Substitutions in an antibody Fv against an acyl carrier protein

A tryptophan, set in a helix among hydrophobic and charged neighbours, was the most distinctive residue of this site on an acyl carrier protein from Actinomycetes. All structures were predicted, and each effect came from comparing modelled interfaces rather than from measurement.

Target sequence: MPTERVLVDEEILSRLLDIAYDVLGIECDPQGNFFEYGDSLAATQMCSLATNRHGWNITARDVFAWESFTLLAGAIERDEAEREALERKRET

Starting Fv: VH: QVQLVQSGAEVKKPGASVKVSCKASGYTFTDSLINWMRQAPGQGLEWMGWIPPGTRVKTYADKFQGRVTFTLDTSISTAYMELSRLRSDDTAVYYCAREPLVTTEYGLNYWGQGTLVTVSS VL: DVVMTQSPLSLPVTLGQPASISCRSSQSLDDSNGNTFLHWYLQKPGQSPQLLIYLVSNRASGVPDRFSGSGSGTDFTLKISRVEAEDVGVYYCMQSNGFPDTFGQGTKLEIK

This is the structural model for those sequences.
């Protein structure tokens, strides 16, 4: 029985869950879906905090699209790695 | 190369249902939303909604709520749109389109070729 | 729903001349992060729509630099600096900031 399919940077996931707590006022399950807790206004607030605090490039559609906070954190990690790779390429 | 290939044209009677398929290739299917649009003959584009890679949360425009269902089969990288209780004013070309998630680019960057659905008595 | 209003609806243009298409939204398309969710599509005769511009002013891959977009808030413009024969078709603006996503009525560009 599969339990944990996605390995993700625990720092990114922790920061994402801190944002969710600040917006929703509750501790969310890392494997839980945002829709179990919030709505489109809350999703927009999360994106604002994600950008302001960490420079993450996520939209409200991303918050709704991924089935769990763990999966959303994984998407953020991949995007961060892609942006860093592009920056190194431009510095050569 | 990203490609979305839709099922062929359909002719239906009022009251029937239609299911349009959209097979994706050239990208990781689970990294994008699939959006559905339609275009009645000689008319503009109308957004119908989107389905995320996980399929749990589907978003339908209010106009179609209760008549449209989006599904995915990730094993064959295919999205489906089913529209029920068809009316003559549902005659249109139906499009699927890819919307990238968490990316440096935005928008509906690849579209299927369109599927004509004709509803006539 | 966010209403997207394009003008003109019909745009005959002489080859080599500039063209300008206006798009106005019934509410702001800015989000709290400074993104503006306004996109432009071209549907050439007999084809599916194709993305031209995303987030107001970013050209999609493969789109020539004679296409440019501008605007903010509720007022947006697509410009073609020098119209070529392959630019014929219907241009749509689209917003993805408010639910549901909505398109403008389209602007049909023709060579006169």
């Amino acid at each position: 029985m599969p339990t944990e399919r996605v390995l993700v940077d625990e720092e990114i996931l922790s920061r994402l869950l801190d944002i969710a707590y600040d917006v929703l006022g509750i501790e969310c399950d890392p494997q839980g879906n945002f829709f179990e807790y919030g709505d489109s206004l809350a999703a927009t607030q999360m994106c604002s905090l994600a950008t302001n605090r960490h420079g993450w490039n996520i939209t409200a559609r991303d918050v709704f699209a991924w089935e769990s906070f763990t999966l959303l954190a994984g998407a953020i990690e991949r995007d961060e790695a892609e942006r860093e790779a592009l920056e190194r390429k431009r510095e050569t | 190369q990203v490609q979305l290939v839709q099922s062929g044209a359909e002719v239906k009677k009022p009251g029937a249902s239609v299911k349009v398929s959209c097979k994706a290739s050239g990208y990781t299917f689970t990294d994008s939303l699939i959006n559905w649009m339609r275009q009645a003959p000689g008319q503009g584009l109308e957004w119908m909604g989107w389905i995320p890679p996980g399929t749990r949360v589907k978003t339908y425009a209010d106009k179609f709520q209760g008549r449209v269902t989006f599904t995915l089969d990730t094993s064959i990288s295919t999205a489906y749109m089913e529209l029920s209780r068809l009316r003559s004013d549902d005659t249109a070309v139906y499009y699927c389109a890819r919307e990238p998630l968490v990316t440096t680019e935005y928008g509906l960057n690849y579209w299927g070729q369109g599927t004509l659905v004709t509803v006539s008595s | 729903d966010v209403v997207m209003t394009q003008s003109p609806l019909s745009l005959p243009v002489t080859l080599g001349q500039p063209a300008s298409i206006s798009c106005r939204s019934s509410q702001s398309l800015d989000d709290s992060n400074g993104n503006t969710f306004l996109h432009w599509y071209l549907q050439k005769p007999g084809q599916s729509p194709q993305l031209l511009i995303y987030l107001v002013s970013n050209r999609a891959s493969g789109v020539p630099d004679r296409f440019s977009g501008s605007g903010s808030g509720t007022d947006f413009t697509l410009k073609i600096s020098r119209v070529e024969a392959e630019d014929v078709g219907v241009y749509y603006c689209m917003q993805s900031n408010g639910f549901p996503d909505t398109f403008g009525q389209g602007t049909k560009l023709e060579i006169k």

Binder residues are marked HC (heavy chain) or LC (light chain) and numbered sequentially along each chain. The starting design, the first incumbent, could not be placed reliably on the target.

The first variant, HC R56→G, removed a long, positive side chain with no known partner from CDR-H2. Predicted binding was about the same, and the substitution was not kept. The binding mode remained undefined.

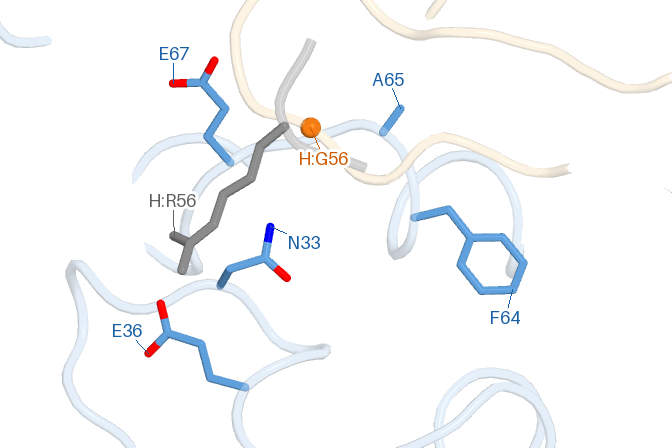
HC R56→G, with the old side chain gray, the new residue orange and target residues, including F64, A65 and E67, blue. In every panel, a dashed line is a polar contact in that particular model; the description keeps to bonds found in a majority of the models.

HC T104→G replaced a CDR-H3 threonine whose contacts were unknown. It was expected to hurt and was dropped. No dependable contacts emerged, though glycine may have made the loop too flexible.

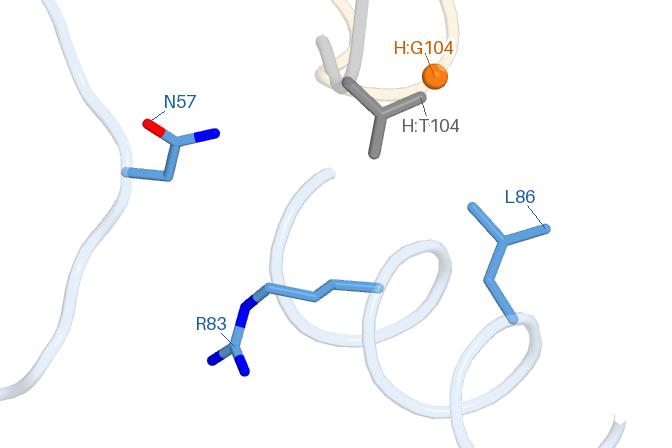
HC T104→G with target N57, R83 and L86.

Also in CDR-H3, HC L101→V exchanged a leucine with no assignable partner for a shorter, β-branched residue. Predicted binding was weaker, so leucine stayed. Lost hydrophobic reach was a possible cause, but the complex was too uncertain to show it.

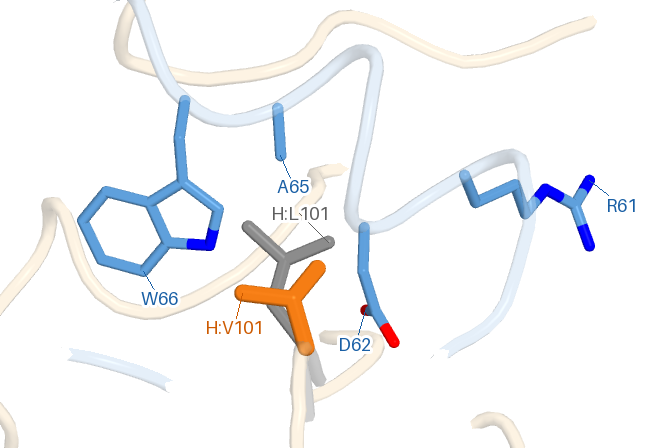
HC L101→V with target R61, D62, A65 and W66.

HC V57→I added a carbon to a CDR-H2 valine whose place against the target was unresolved. It was predicted to be harmless but no improvement, as might suit so conservative a change, and was not adopted.

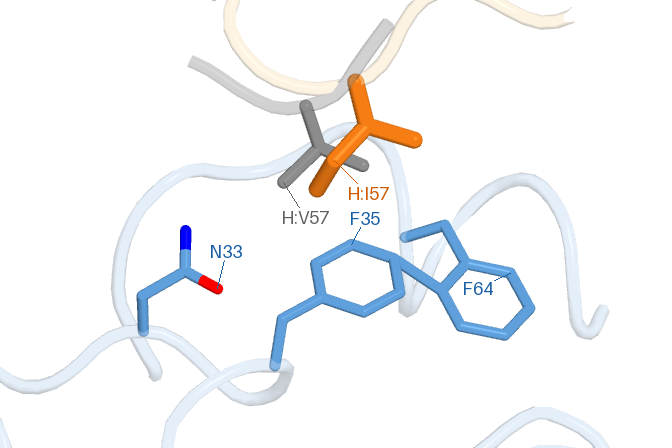
HC V57→I with target N33, F35 and F64.

In CDR-L1, LC S32→T added a methyl group to a serine with no established contacts. Predicted binding was essentially unchanged, and the incumbent stood. The Fv still had no settled position.

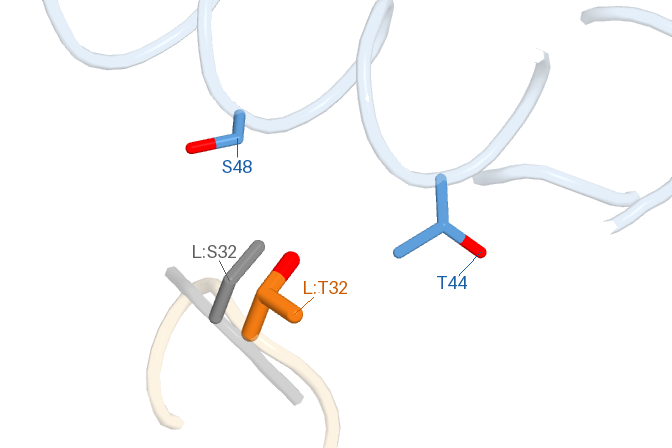
LC S32→T with target T44 and S48.

HC T104→W put a large aromatic ring in place of the CDR-H3 threonine. It was expected neither to help nor to hurt and was set aside. Contacts stayed unclear, but taken with the glycine result, this suggested that the position tolerated extra bulk better than the loss of its side chain.

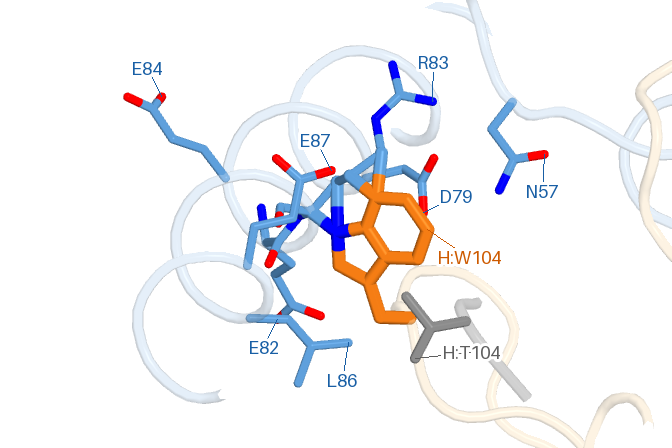
HC T104→W with target residues including N57, D79, R83 and L86.

HC L101→Q swapped the CDR-H3 leucine for a polar amide. The variant was expected to be a weaker binder and was discarded. It had no trustworthy interface, so a preference for a nonpolar side chain could only be inferred.

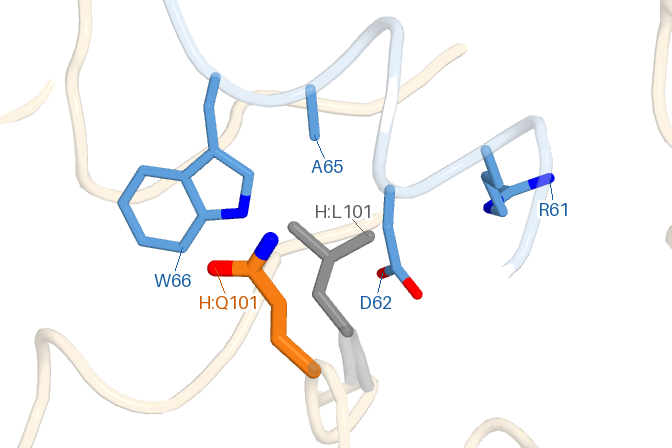
HC L101→Q with target R61, D62, A65 and W66.

HC W50→D turned a CDR-H2 tryptophan, its partners undetermined, into a small acid. This was predicted to be harmful, and tryptophan was retained. Losing the broad ring may have cost packing against the target or within the Fv, though no reliable contacts showed which.

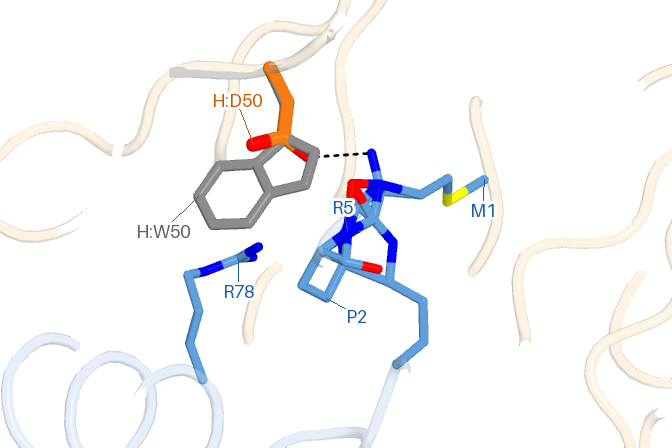
HC W50→D, with the old binder laid onto the new pose and target M1, P2, R5 and R78 drawn.

HC L101→W enlarged the CDR-H3 leucine while keeping it hydrophobic. Predicted binding was weaker, the placement remained uncertain and leucine stayed. Since smaller, polar and larger replacements had all fallen short, the position seemed to favor leucine's shape as well as its chemistry.

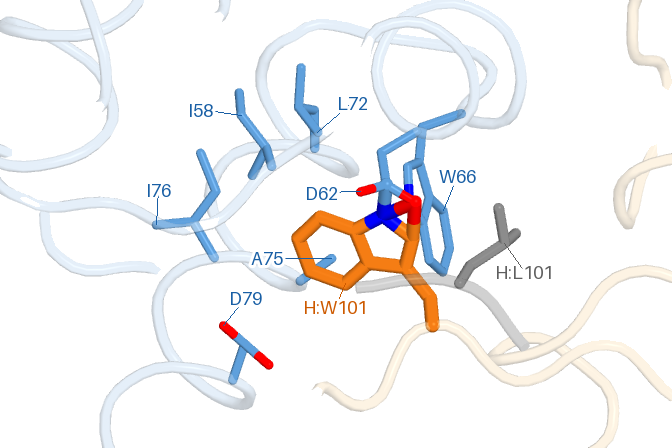
HC L101→W with target residues including I58, D62, W66 and A75.

LC N33→F replaced a CDR-L1 asparagine of unknown contacts with a phenyl ring. It was expected to hurt and was not kept. The loss of an amide able to hydrogen bond was a plausible reason, without a firm structure to support it.

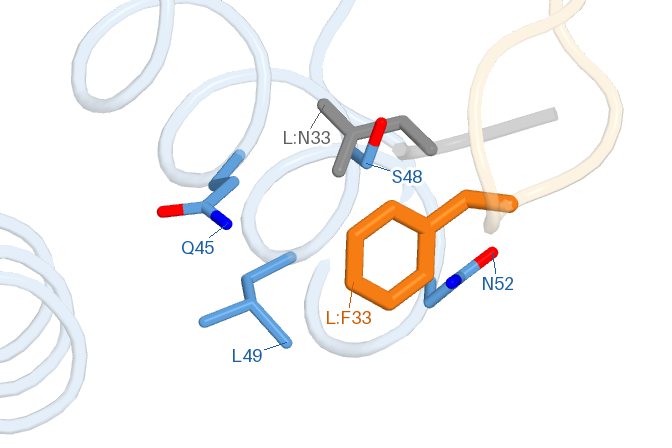
LC N33→F, with the old binder laid onto the new pose and target Q45, S48, L49 and N52 drawn.

In CDR-L3, LC D101→Q neutralized and lengthened an aspartate that had no identifiable partner. The substitution was predicted to be harmful and was dropped. The charge may have mattered, although no interface could be read with confidence.

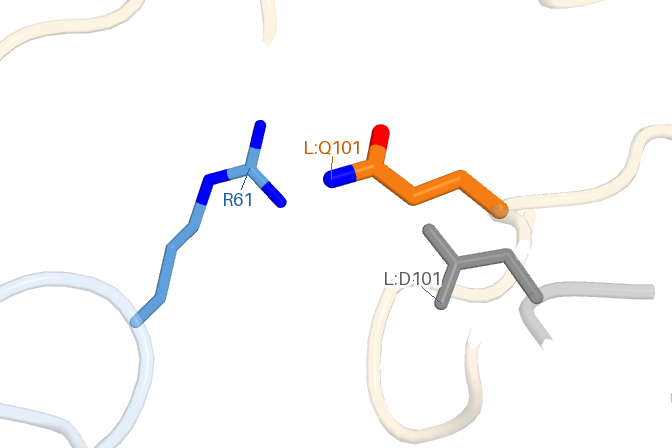
LC D101→Q with target R61.

LC D101→W put a bulky aromatic at the same position. This variant was also expected to be a weaker binder, leaving the starting design as the incumbent. Contacts were again unresolved, but two very different replacements had both removed the carboxylate, which pointed to a need for the acid.

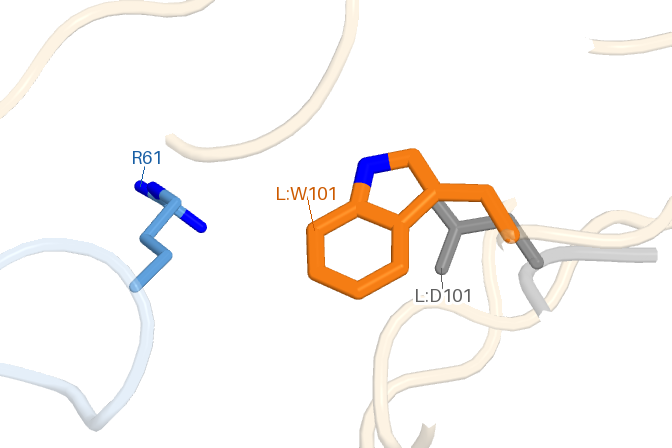
LC D101→W with target R61.

HC L33→D introduced a negative charge in CDR-H1, in place of a leucine with no defined contacts. Predicted binding was weaker, and leucine was retained. A charge may have been poorly suited to nonpolar surroundings, but the model was too uncertain to say.

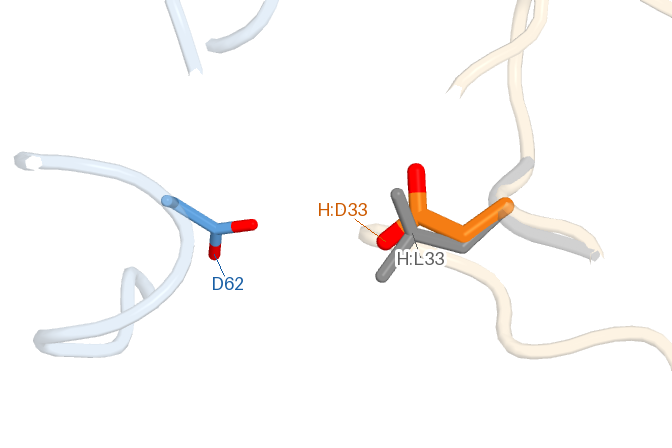
HC L33→D, with the old binder laid onto the new pose and target D62 drawn.

HC Y106→R replaced a CDR-H3 tyrosine, likewise without known partners, with a long, positive side chain. It was expected to help, and the variant became the incumbent. The Fv now took a defined position, in which HC R106 formed a salt bridge with target D62 and a hydrogen bond to the backbone of target N57. A guanidinium group can engage a carboxylate and a backbone carbonyl at once, which probably anchored CDR-H3 where a target loop met a helix.

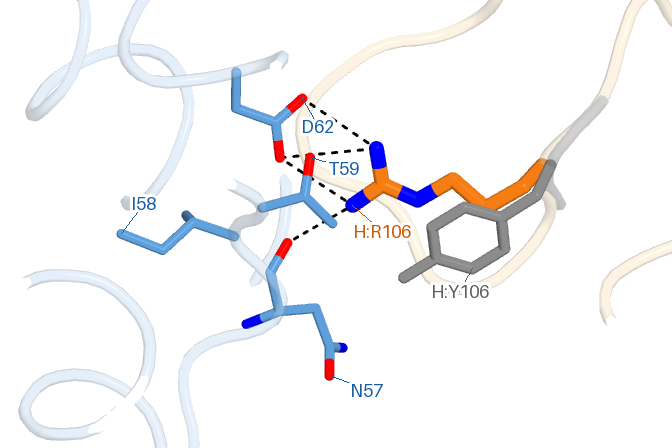
HC Y106→R with target N57, I58, T59 and D62.

On that background, LC S32→L replaced the CDR-L1 serine, which only grazed target T44. Predicted binding was stronger, and the leucine was carried forward. It rested against target T44, and elsewhere the backbone of LC S96 gained a hydrogen bond to target R61. The longer nonpolar side chain probably reached a helical surface that serine could scarcely cover. The neutral result with threonine fitted a need for reach, although it had been obtained without HC R106.

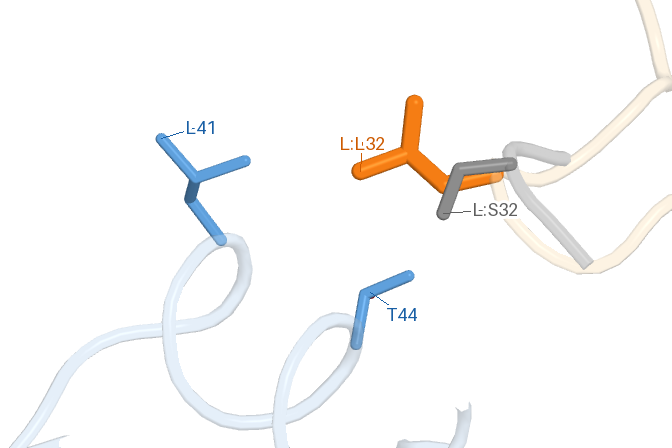
LC S32→L with target L41 and T44.

HC P52→H changed a CDR-H2 proline that lay against target A65. Predicted binding was much stronger, making this variant the incumbent. The histidine kept the contact with target A65 and extended it to target W66. HC T55 also came to rest on that tryptophan and hydrogen bonded to the backbone of target A65, while HC T103 gained a backbone-to-backbone hydrogen bond with target N57. In exchange, HC R56 lost its hydrogen bonds and packing with target E67. The imidazole likely offered the tryptophan a better packing surface, and removing proline may have let the loop resettle, but the two effects could not be separated.

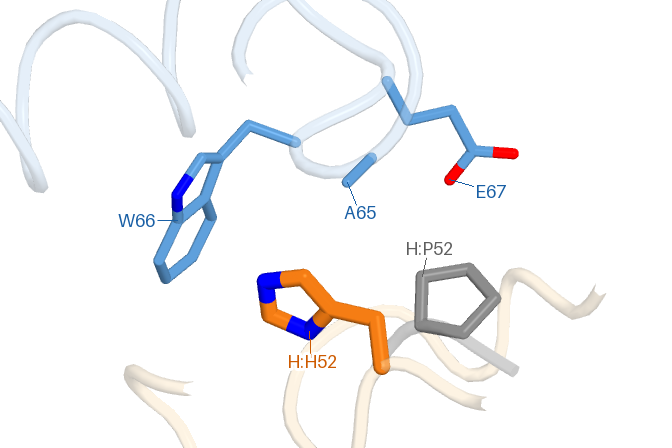
HC P52→H with target A65, W66 and E67.

HC R106→Q put a neutral amide in place of the arginine that linked target D62 and the backbone of target N57. It was predicted to be harmful, so arginine stayed. Glutamine made neither interaction and only brushed target T59. HC D31 gained packing against target R78, as did HC L101 against target W66, but LC D31 and LC L32 both lost theirs against target T44. With tyrosine and glutamine each faring worse than arginine, hydrogen bonding ability alone seemed insufficient, and the position probably needed positive charge and reach.

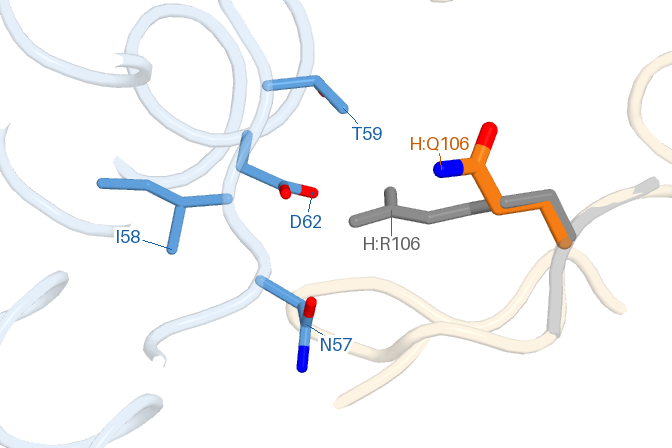
HC R106→Q with target N57, I58, T59 and D62.

The best design overall carried HC P52→H/HC Y106→R/LC S32→L. It was expected to be a far stronger binder than the starting Fv, and its interface was predicted with confidence.

Final Fv: VH: QVQLVQSGAEVKKPGASVKVSCKASGYTFTDSLINWMRQAPGQGLEWMGWIHPGTRVKTYADKFQGRVTFTLDTSISTAYMELSRLRSDDTAVYYCAREPLVTTERGLNYWGQGTLVTVSS VL: DVVMTQSPLSLPVTLGQPASISCRSSQSLDDLNGNTFLHWYLQKPGQSPQLLIYLVSNRASGVPDRFSGSGSGTDFTLKISRVEAEDVGVYYCMQSNGFPDTFGQGTKLEIK

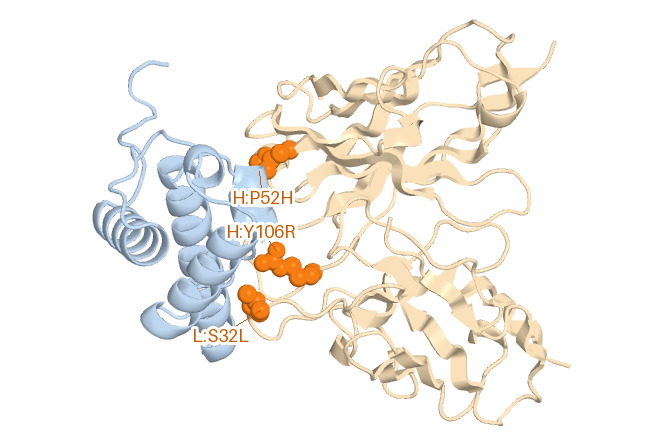
The whole final complex, with the target pale blue, the binder pale orange and the side chains that differ from the start as orange spheres.

The predictions favored a binder that met the adjacent target residues R61 and D62 with opposite charges. Arginine at HC 106 paired with target D62, while the acids HC E99 and LC D101 paired with target R61. HC D31 added a salt bridge to target R78. CDR-H3 also supplied medium-sized aliphatic side chains, with HC L101 against target D62 and HC V102 against target I58, D62, A75 and I76.

On the patch formed by target F64, A65 and W66, the predictions favored aromatic rings, namely tryptophan at HC 50 and histidine at HC 52, supported by HC T55, HC V57 and HC T59. Along the helix bearing target L41, T44 and S48, they favored leucine at LC 32 for packing, next to asparagine at LC 33, which hydrogen bonded to target S48 and the backbone of target T44.

They disfavored removing the charge at HC 106 or LC 101, placing aspartate at HC 33 or HC 50, and making HC L101 smaller, larger or polar. Glycine at HC 104 and phenylalanine at LC 33 were also expected to hurt. Apart from HC 106, these warnings came from variants with no reliable placement, so the final contacts offered only possible explanations for them.